The target is the bacterial plasmid maintenance system killer protein.

Target sequence: MSAPPFELLFTTEAEKVIVDLRSQQQFASKFKKVRKALRLLEQEGPRHPGSHSHDDKSVPGPEGATLWESYVENRTPSAWRIWWIYGPGEGQLTIVTIGPHP

Starting binder: NNLDGLTPAELKKVLKKIRKFVFKKTAKAIKSKDLKKLKKAYKIVKKINDKLFKYFKRAKGENRKLFFNAIGFIEIALLDLEEEIEAVKAAQ

Predicted starting complex, target first:
Amino acid sequence: MSAPPFELLFTTEAEKVIVDLRSQQQFASKFKKVRKALRLLEQEGPRHPGSHSHDDKSVPGPEGATLWESYVENRTPSAWRIWWIYGPGEGQLTIVTIGPHP
Amino acid sequence: NNLDGLTPAELKKVLKKIRKFVFKKTAKAIKSKDLKKLKKAYKIVKKINDKLFKYFKRAKGENRKLFFNAIGFIEIALLDLEEEIEAVKAAQ
């Protein structure tokens, strides 16, 4: 069994979203969908077709980081997404936030 | 086991053992395709996760991150067990 290609890191904002979803019964289904999407990013990498990853902008900010977006849900107008960046280290993805697409 | 007050290095070692136990328990139950074994594994793994979450809530610094990551790993195991439980029930 090979190690997963990526390690996930979480900002304080992303951590709070996950903890809140875990703690509230009305979000049990959403929490499972979020965990499934995170599992896919970690274990298969962001290029796996099921993640539907794409950059939100063509130009990164002053730090040089491109913001990427991956699906949690499809088929809804405000479907949830995971926003993330590569790094800071090799083989790492930093989850910036998670929530409904505007 | 009391995980409060461990150094990050000590905690990493304990959490690695816990992850290995959870992985083996989960894989064995899923291979069995036995609803009773799957539900039992779920209860055991859930108890471990709930206990680690209590440690996470009071942890700070590097140890808080270590607990958060271990909880995430175990949540994936719980998801895998739930999916297999539903699959076995649907096949009956």
């Amino acid at each position: 069994m090979s190690a997963p290609p990526f390690e996930l890191l979480f900002t304080t904002e992303a951590e709070k979203v996950i903890v809140d979803l875990r703690s509230q019964q009305q979000f049990a289904s959403k929490f499972k969908k979020v965990r499934k999407a995170l599992r896919l990013l970690e274990q298969e990498g962001p290029r796996h077709p099921g993640s539907h990853s794409h950059d939100d902008k063509s130009v990164p900010g002053p730090e040089g980081a491109t913001l990427w977006e991956s699906y949690v849900e499809n088929r809804t107008p405000s479907a949830w997404r995971i926003w993330w960046i590569y790094g800071p280290g090799e083989g790492q993805l930093t989850i910036v936030t998670i929530g409904p697409h505007p | 086991n009391n995980l409060d007050g461990l150094t990050p290095a000590e905690l990493k070692k304990v959490l690695k053992k816990i992850r290995k136990f959870v992985f083996k328990k989960t894989a064995k139950a899923i291979k069995s395709k036995d609803l009773k074994k799957l539900k039992k594994a779920y209860k055991i793994v859930k108890k471990i996760n709930d206990k680690l979450f209590k440690y996470f809530k009071r942890a700070k610094g590097e140890n808080r991150k270590l607990f958060f990551n271990a909880i995430g790993f175990i949540e994936i195991a719980l998801l895998d067990l739930e999916e297999e439980i539903e699959a076995v029930k649907a096949a009956q």

All structures and binding effects here are computed rather than measured, and may be mistaken.

## Mutant 1: L79K

For the L79K mutant, we'd expect binding to be much weaker than the running best's, here the starting design. The binder's Leu79, on helix 3, lies against the target's Lys32, Lys36 and Arg39. With lysine there, no reliable complex emerges, probably because it brings positive charge into an already positive patch.

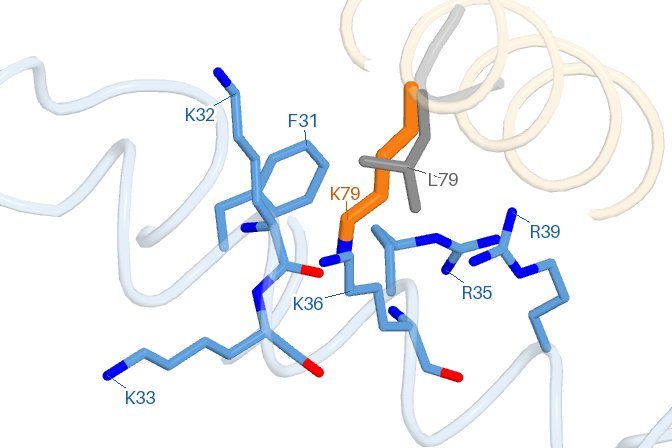
L79K overlaid on the earlier pose near target Lys32, Lys36 and Arg39, with the old side chain gray, the new one orange and target residues blue. In every panel, a dashed line is a polar contact in that particular model; a bond that most other predictions lack is treated as absent in the text.

## Mutant 2: F68L and E83W

With F68L and E83W, predicted binding deteriorates sharply versus the running best. On helix 3, the binder's Phe68 covers target Phe10, Glu15 and Ile18, while its Glu83 forms salt bridges with target Lys36 and Arg39. The mutant has no dependable placement, and either the smaller hydrophobe or the missing charge could be responsible.

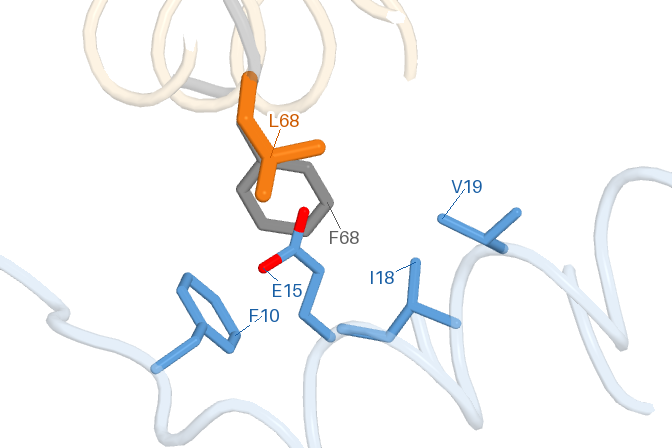
F68L overlaid on the earlier pose beside target Phe10, Glu15, Ile18 and Val19.

## Mutant 3: F68N and G72A

Under F68N and G72A, interaction with the target is predicted to be strongly disfavoured. Asparagine puts a small polar group where the binder's ring met target Phe10 and Ile18. Alanine adds a methyl at binder Gly72, whose backbone hydrogen-bonds to target Arg35. The docking becomes uncertain, plausibly through lost hydrophobic contact, though neither mutation is tested alone.

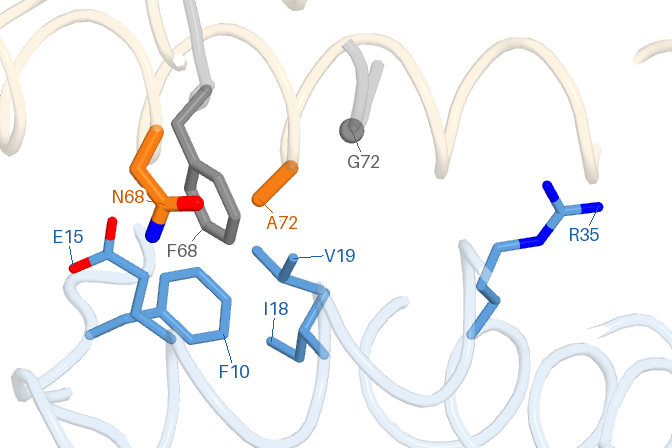
F68N and G72A with target Phe10, Glu15, Ile18, Val19 and Arg35.

## Mutant 4: F56N and F68L

The computed outcome of F56N and F68L for target engagement is a large loss. The binder's Phe56, on helix 2, rests against target Glu15 and Val19, next to the patch its Phe68 covers. Removing both rings may leave too little nonpolar surface here, and no convincing complex forms.

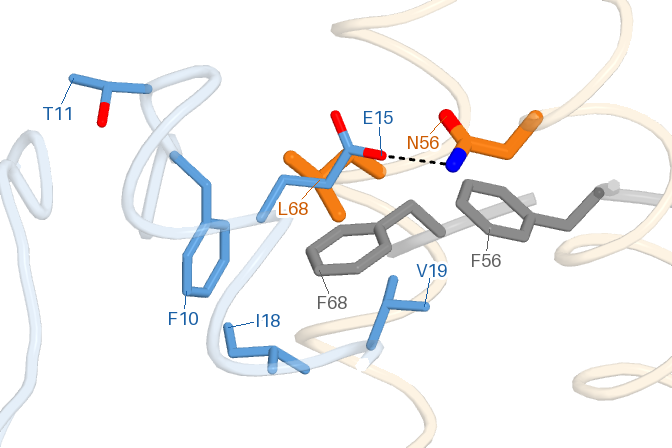
F56N and F68L with target Phe10, Thr11, Glu15, Ile18 and Val19.

## Mutant 5: R64K

Checked in silico, R64K looks like a major downgrade. The binder's Arg64, on helix 3, forms a salt bridge with target Glu15. Lysine keeps the charge, yet the binder finds no settled position. Arginine's longer reach and broader hydrogen-bonding group may be what matters.

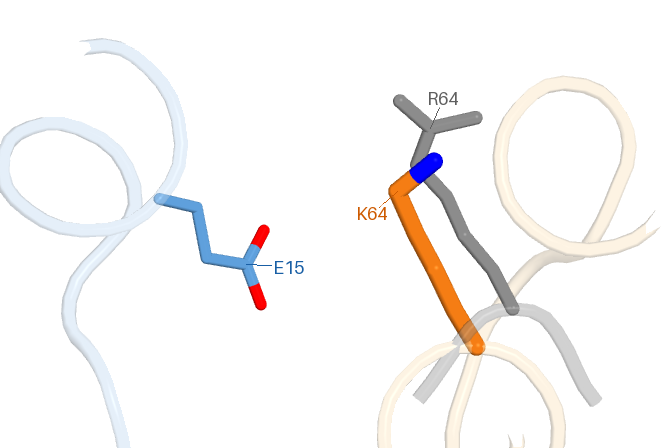
R64K beside target Glu15.

## Mutant 6: F56W and E75V

For the F56W and E75V mutant, we'd expect far weaker binding than the running best's. Tryptophan enlarges the binder's ring against target Glu15 and Val19. Valine removes the helix 3 acid that pairs with target Arg22 and lies against target Phe31. Crowding, the lost salt bridge or both could explain why the complex is poorly defined.

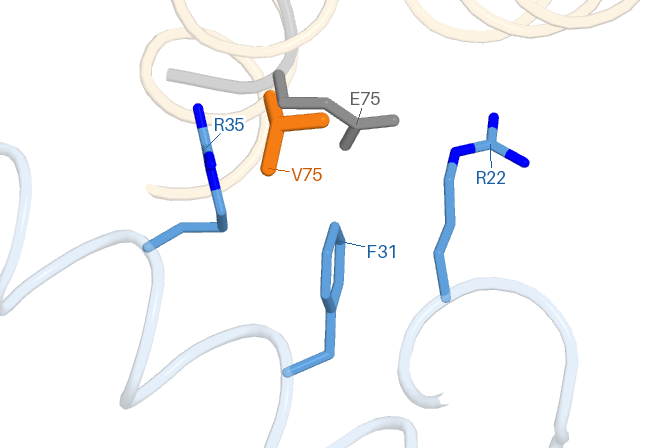
E75V with target Arg22, Phe31 and Arg35.

## Mutant 7: F68H and E75Y

With F68H and E75Y, modelled binding falls well below the running best. Histidine offers target Phe10 and Ile18 a more polar ring, and tyrosine cannot replace the binder's salt bridge to target Arg22. No trustworthy pose results, and the two effects cannot be separated.

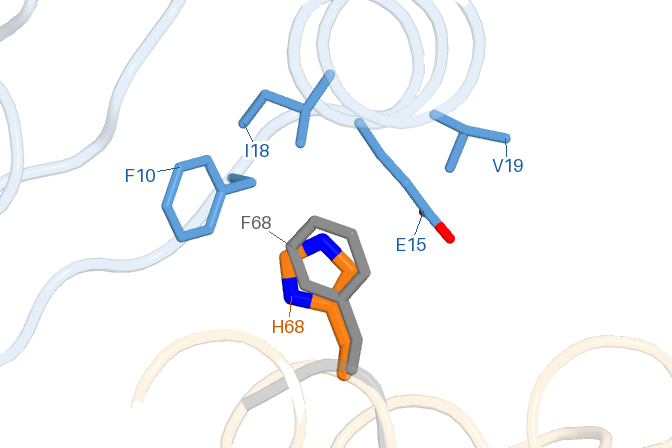
F68H overlaid on the earlier pose near target Phe10, Glu15, Ile18 and Val19.

## Mutant 8: I76V and D80N

Under I76V and D80N, interaction with the target is predicted to be favoured. Both helix 3 positions face target Arg39. Valine keeps isoleucine's contact with it, while asparagine turns aspartate's salt bridge into a hydrogen bond. These contacts don't explain the gain, but they suggest binder position 80 needs no charge. Both mutations enter the running best.

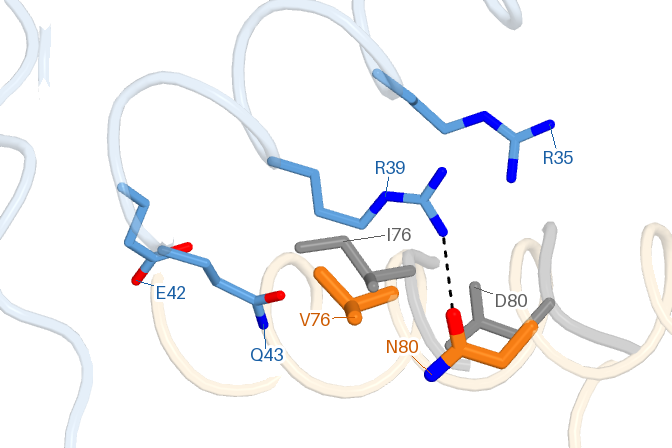
I76V and D80N with target Arg35, Arg39, Glu42 and Gln43.

## Mutant 9: F23Y and E83R

The predicted outcome of F23Y and E83R is a heavy loss of engagement. Tyrosine adds a hydroxyl to the binder's helix 1 ring that touches target Met1. Arginine reverses the charge of binder Glu83, which pairs with target Arg39. The mutant docks unreliably, and repulsion is a likely but unproven cause.

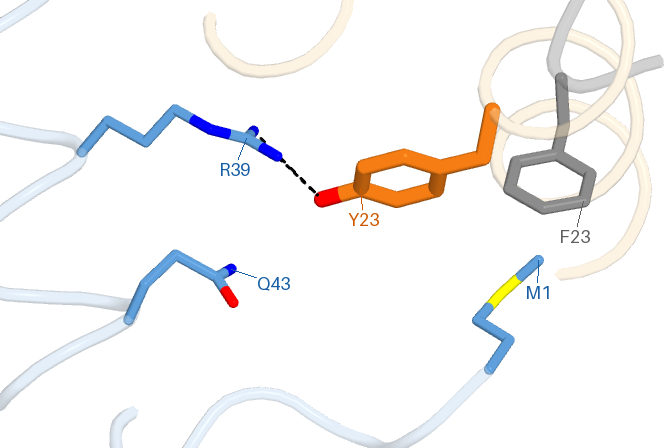
F23Y with target Met1, Arg39 and Gln43.

## Mutant 10: E83Q

Checked in silico, E83Q looks like a steep downgrade. Glutamine has nearly the shape of the binder's glutamate but cannot form its salt bridge with target Arg39, and the complex loses definition. This single mutation points to the charge itself, in line with the tryptophan and arginine mutants at this position.

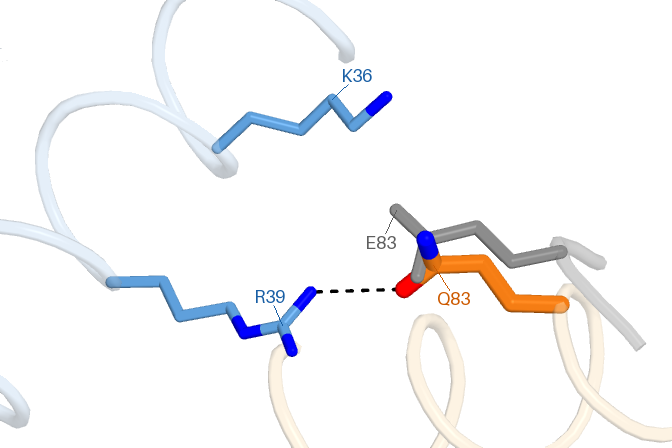
E83Q beside target Lys36 and Arg39.

## Mutant 11: G72V

For the G72V mutant, we'd expect binding to be much stronger than the running best's. In that design, binder Gly72 makes no consistent target contact, whereas valine reaches target Phe10 and probably fills a hydrophobic gap. The gain comes even though binder Glu82 loses its salt bridge to target Lys32 and binder Lys46 moves near the like-charged target Arg22. G72V is carried forward.

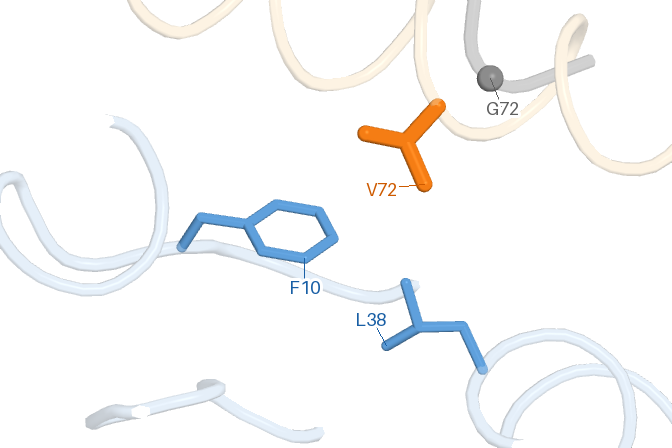
G72V with target Phe10 and Leu38.

## Mutant 12: L78P and E83Q

With L78P and E83Q, predicted binding drops far below the running best. The binder's Leu78 only grazes target Arg35, but proline is liable to distort helix 3. Glutamine again removes the salt bridge to target Arg39. No credible complex appears, and since E83Q was already damaging alone, proline's share is unknown.

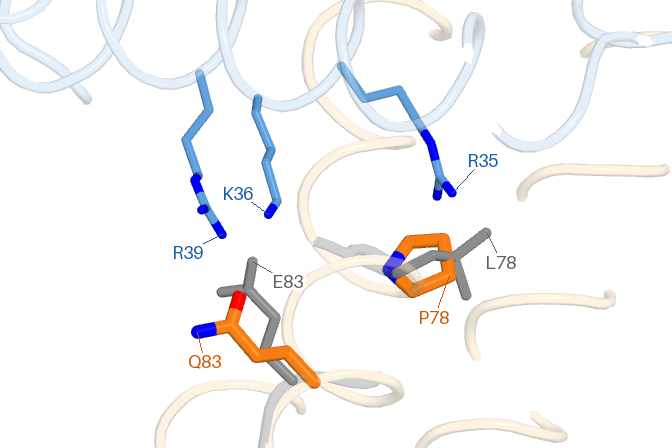
L78P and E83Q overlaid on the earlier pose near target Arg35, Lys36 and Arg39.

## Mutant 13: D50E and F68Y

Under D50E and F68Y, interaction is expected to be heavily disfavoured. Glutamate lengthens the binder's helix 2 acid that pairs with target Arg22, and tyrosine adds a hydroxyl near target Phe10, Glu15 and Ile18. Both mutations are conservative, yet the pose becomes uncertain, which may reflect a tight fit at either site.

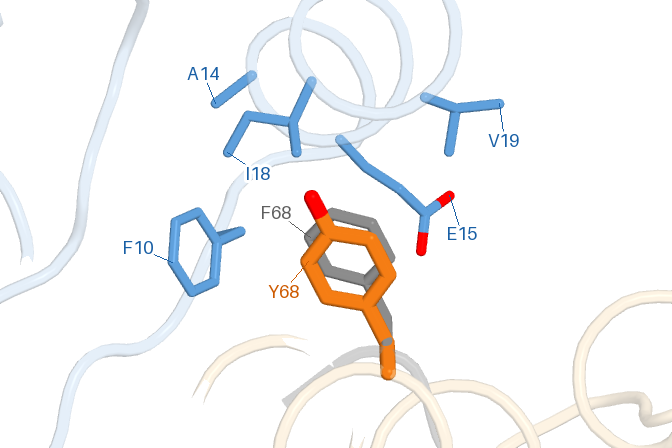
F68Y with target Phe10, Ala14, Glu15, Ile18 and Val19.

## Mutant 14: N49E

The computed outcome of N49E for target engagement is essentially no change. On helix 2, the binder's Asn49 just brushes target Arg22, and glutamate forms a salt bridge with it. Meanwhile, binder Phe56 and Arg64 lose their contacts with target Glu15, perhaps cancelling the benefit. The mutation is not kept.

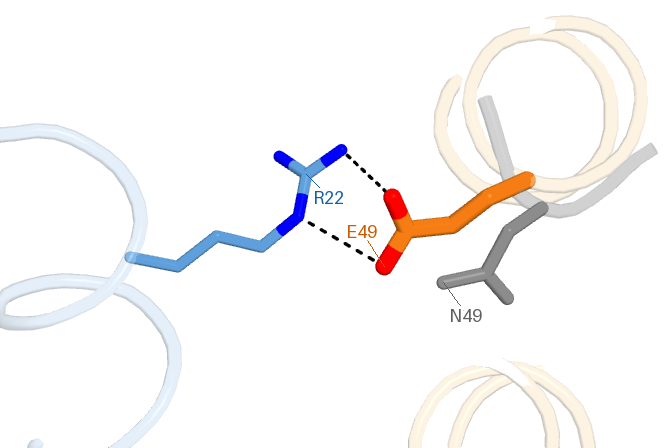
N49E beside target Arg22.

## Mutant 15: F68I and V76I

Checked in silico, F68I with V76I looks like an upgrade. The binder's Ile68 keeps contact with target Glu15 but gives up Phe10 and Ile18, and binder Val72 now reaches Ile18. The restored Ile76 touches target Leu38 as well as Arg39. Val72 may make a large ring at position 68 less necessary, though neither mutation can be credited alone. Both are kept.

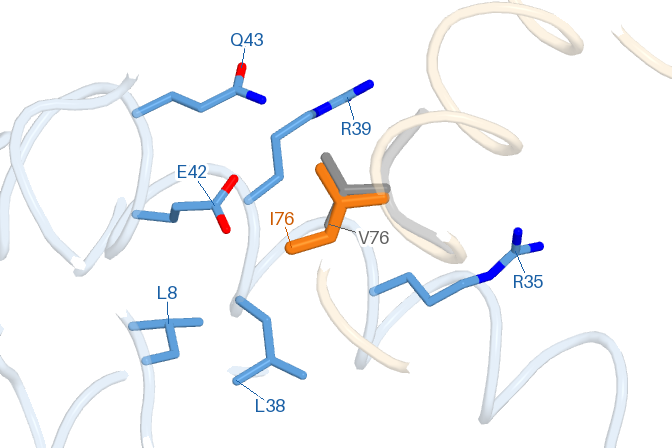
V76I with target Leu8, Arg35, Leu38, Arg39, Glu42 and Gln43.

## Mutant 16: R19K and N80T

For the R19K and N80T mutant, we'd expect stronger binding than the running best's. On helix 1, the binder's Arg19 has no lasting target contact, while lysine forms a salt bridge with target Glu7. Threonine preserves the hydrogen bond to target Arg39.

Binder Asn69 trades contact with target Leu9 for hydrogen bonds to Glu7 and the Leu8 backbone, and binder Ile68 reaches target Phe10. A better fit along this target strand may explain the gain. Both mutations are carried forward.

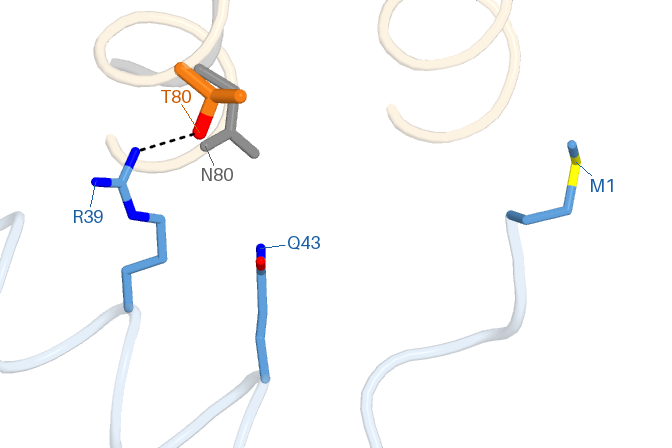
N80T with target Met1, Arg39 and Gln43.

## Mutant 17: F53P and I76M

With F53P and I76M, predicted binding deteriorates badly versus the running best. The binder's Phe53 lies across target Val19 and Arg22, whereas proline only skims Arg22 and may bend helix 2. Methionine keeps isoleucine's contacts with target Leu38 and Arg39, so proline is the likelier cause.

Binder Ala27, Ile71 and Glu75 gain packing contacts, but binder Asp50, Asn69 and Phe73 lose their links to target Arg22, Glu7 and Pro4, respectively.

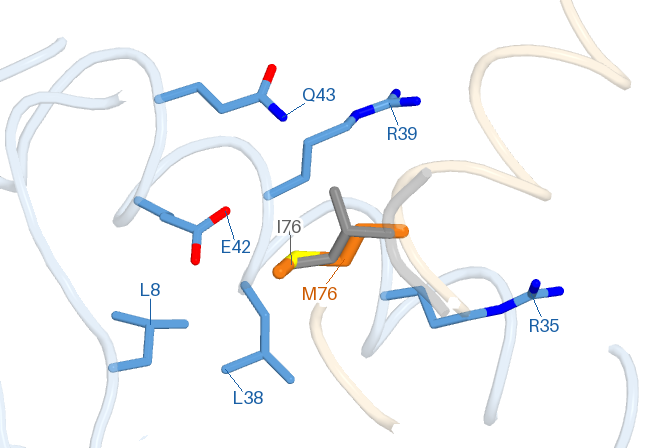
I76M with target Leu8, Arg35, Leu38, Arg39, Glu42 and Gln43.

## Mutant 18: A9E and R58K

Under A9E and R58K, interaction is predicted to be about the same. These binder positions, on helices 1 and 2, make no sustained target contact before or after mutation, which probably explains the tolerance. Neither mutation is kept.

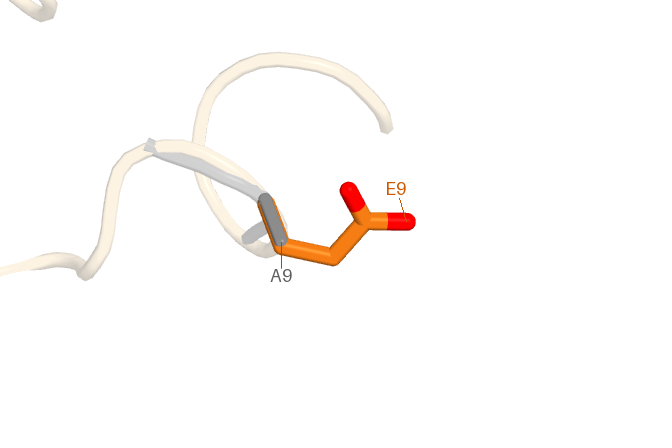
A9E, with no target residue close enough to draw.

## Mutant 19: E75D

The modelled outcome of E75D for target engagement is no appreciable change. Aspartate retains the salt bridge to target Arg22, the contact with Phe31 and the backbone hydrogen bond to Arg35, but loses glutamate's salt bridge and packing with Arg35.

Elsewhere, binder Asn69 shifts from target Glu7 to Leu9 and the Phe10 backbone, and binder Ala27 meets target Met1. Binder Asp50 and Ile68 let go of target Arg22 and Phe10, respectively. The changes appear to balance, and Glu75 stays.

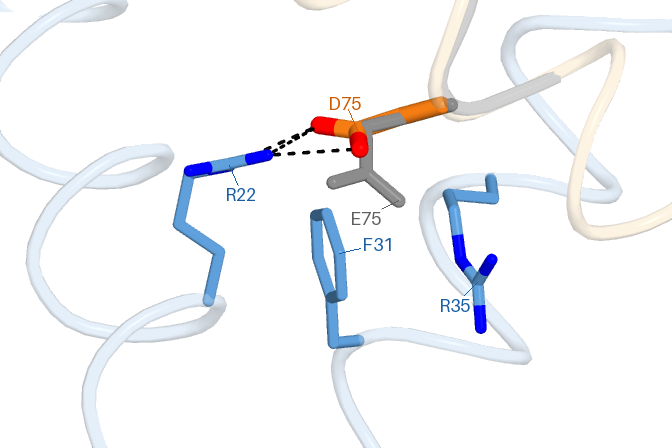
E75D with target Arg22, Phe31 and Arg35.

## What the predictions favour

The best design is mutant 16, which differs from the start by R19K, F68I, G72V and D80T. It has a confidently modelled interface and is predicted to bind far better than the starting binder.

Final binder: NNLDGLTPAELKKVLKKIKKFVFKKTAKAIKSKDLKKLKKAYKIVKKINDKLFKYFKRAKGENRKLFINAIVFIEIALLTLEEEIEAVKAAQ

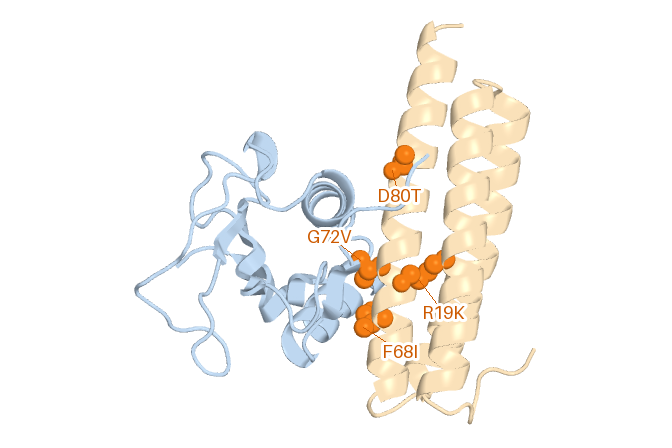
The final complex, with the target pale blue, the binder pale orange and side chains that differ from the start as orange spheres.

The predictions favour hydrophobic cover over target Phe10, Ile18 and Val19. Valine at binder position 72 gives the clearest single gain, and it sits alongside Ile68, Phe53 and Phe56. Leucine, asparagine, histidine and tyrosine at 68 all fare poorly, though always with a second mutation. Binder Phe23 and Phe73 extend the cover to target Pro4.

Against the target's basic face, the predictions favour acids and aliphatic side chains. Binder Glu83 pairs with target Arg39, and an acid of either length at 75 pairs with target Arg22, as does binder Asp50. Binder Ile76 and Leu79 supply packing, while a neutral hydrogen-bonding residue suffices at 80. The target's Glu15 favours arginine at binder position 64, and its Glu7 is met by binder Lys19 and Asn69.

The changes to avoid, on these predictions, are lysine at binder positions 64 or 79, removing the charge at 83 and, less certainly, losing the acid at 75 or placing proline within the interface helices.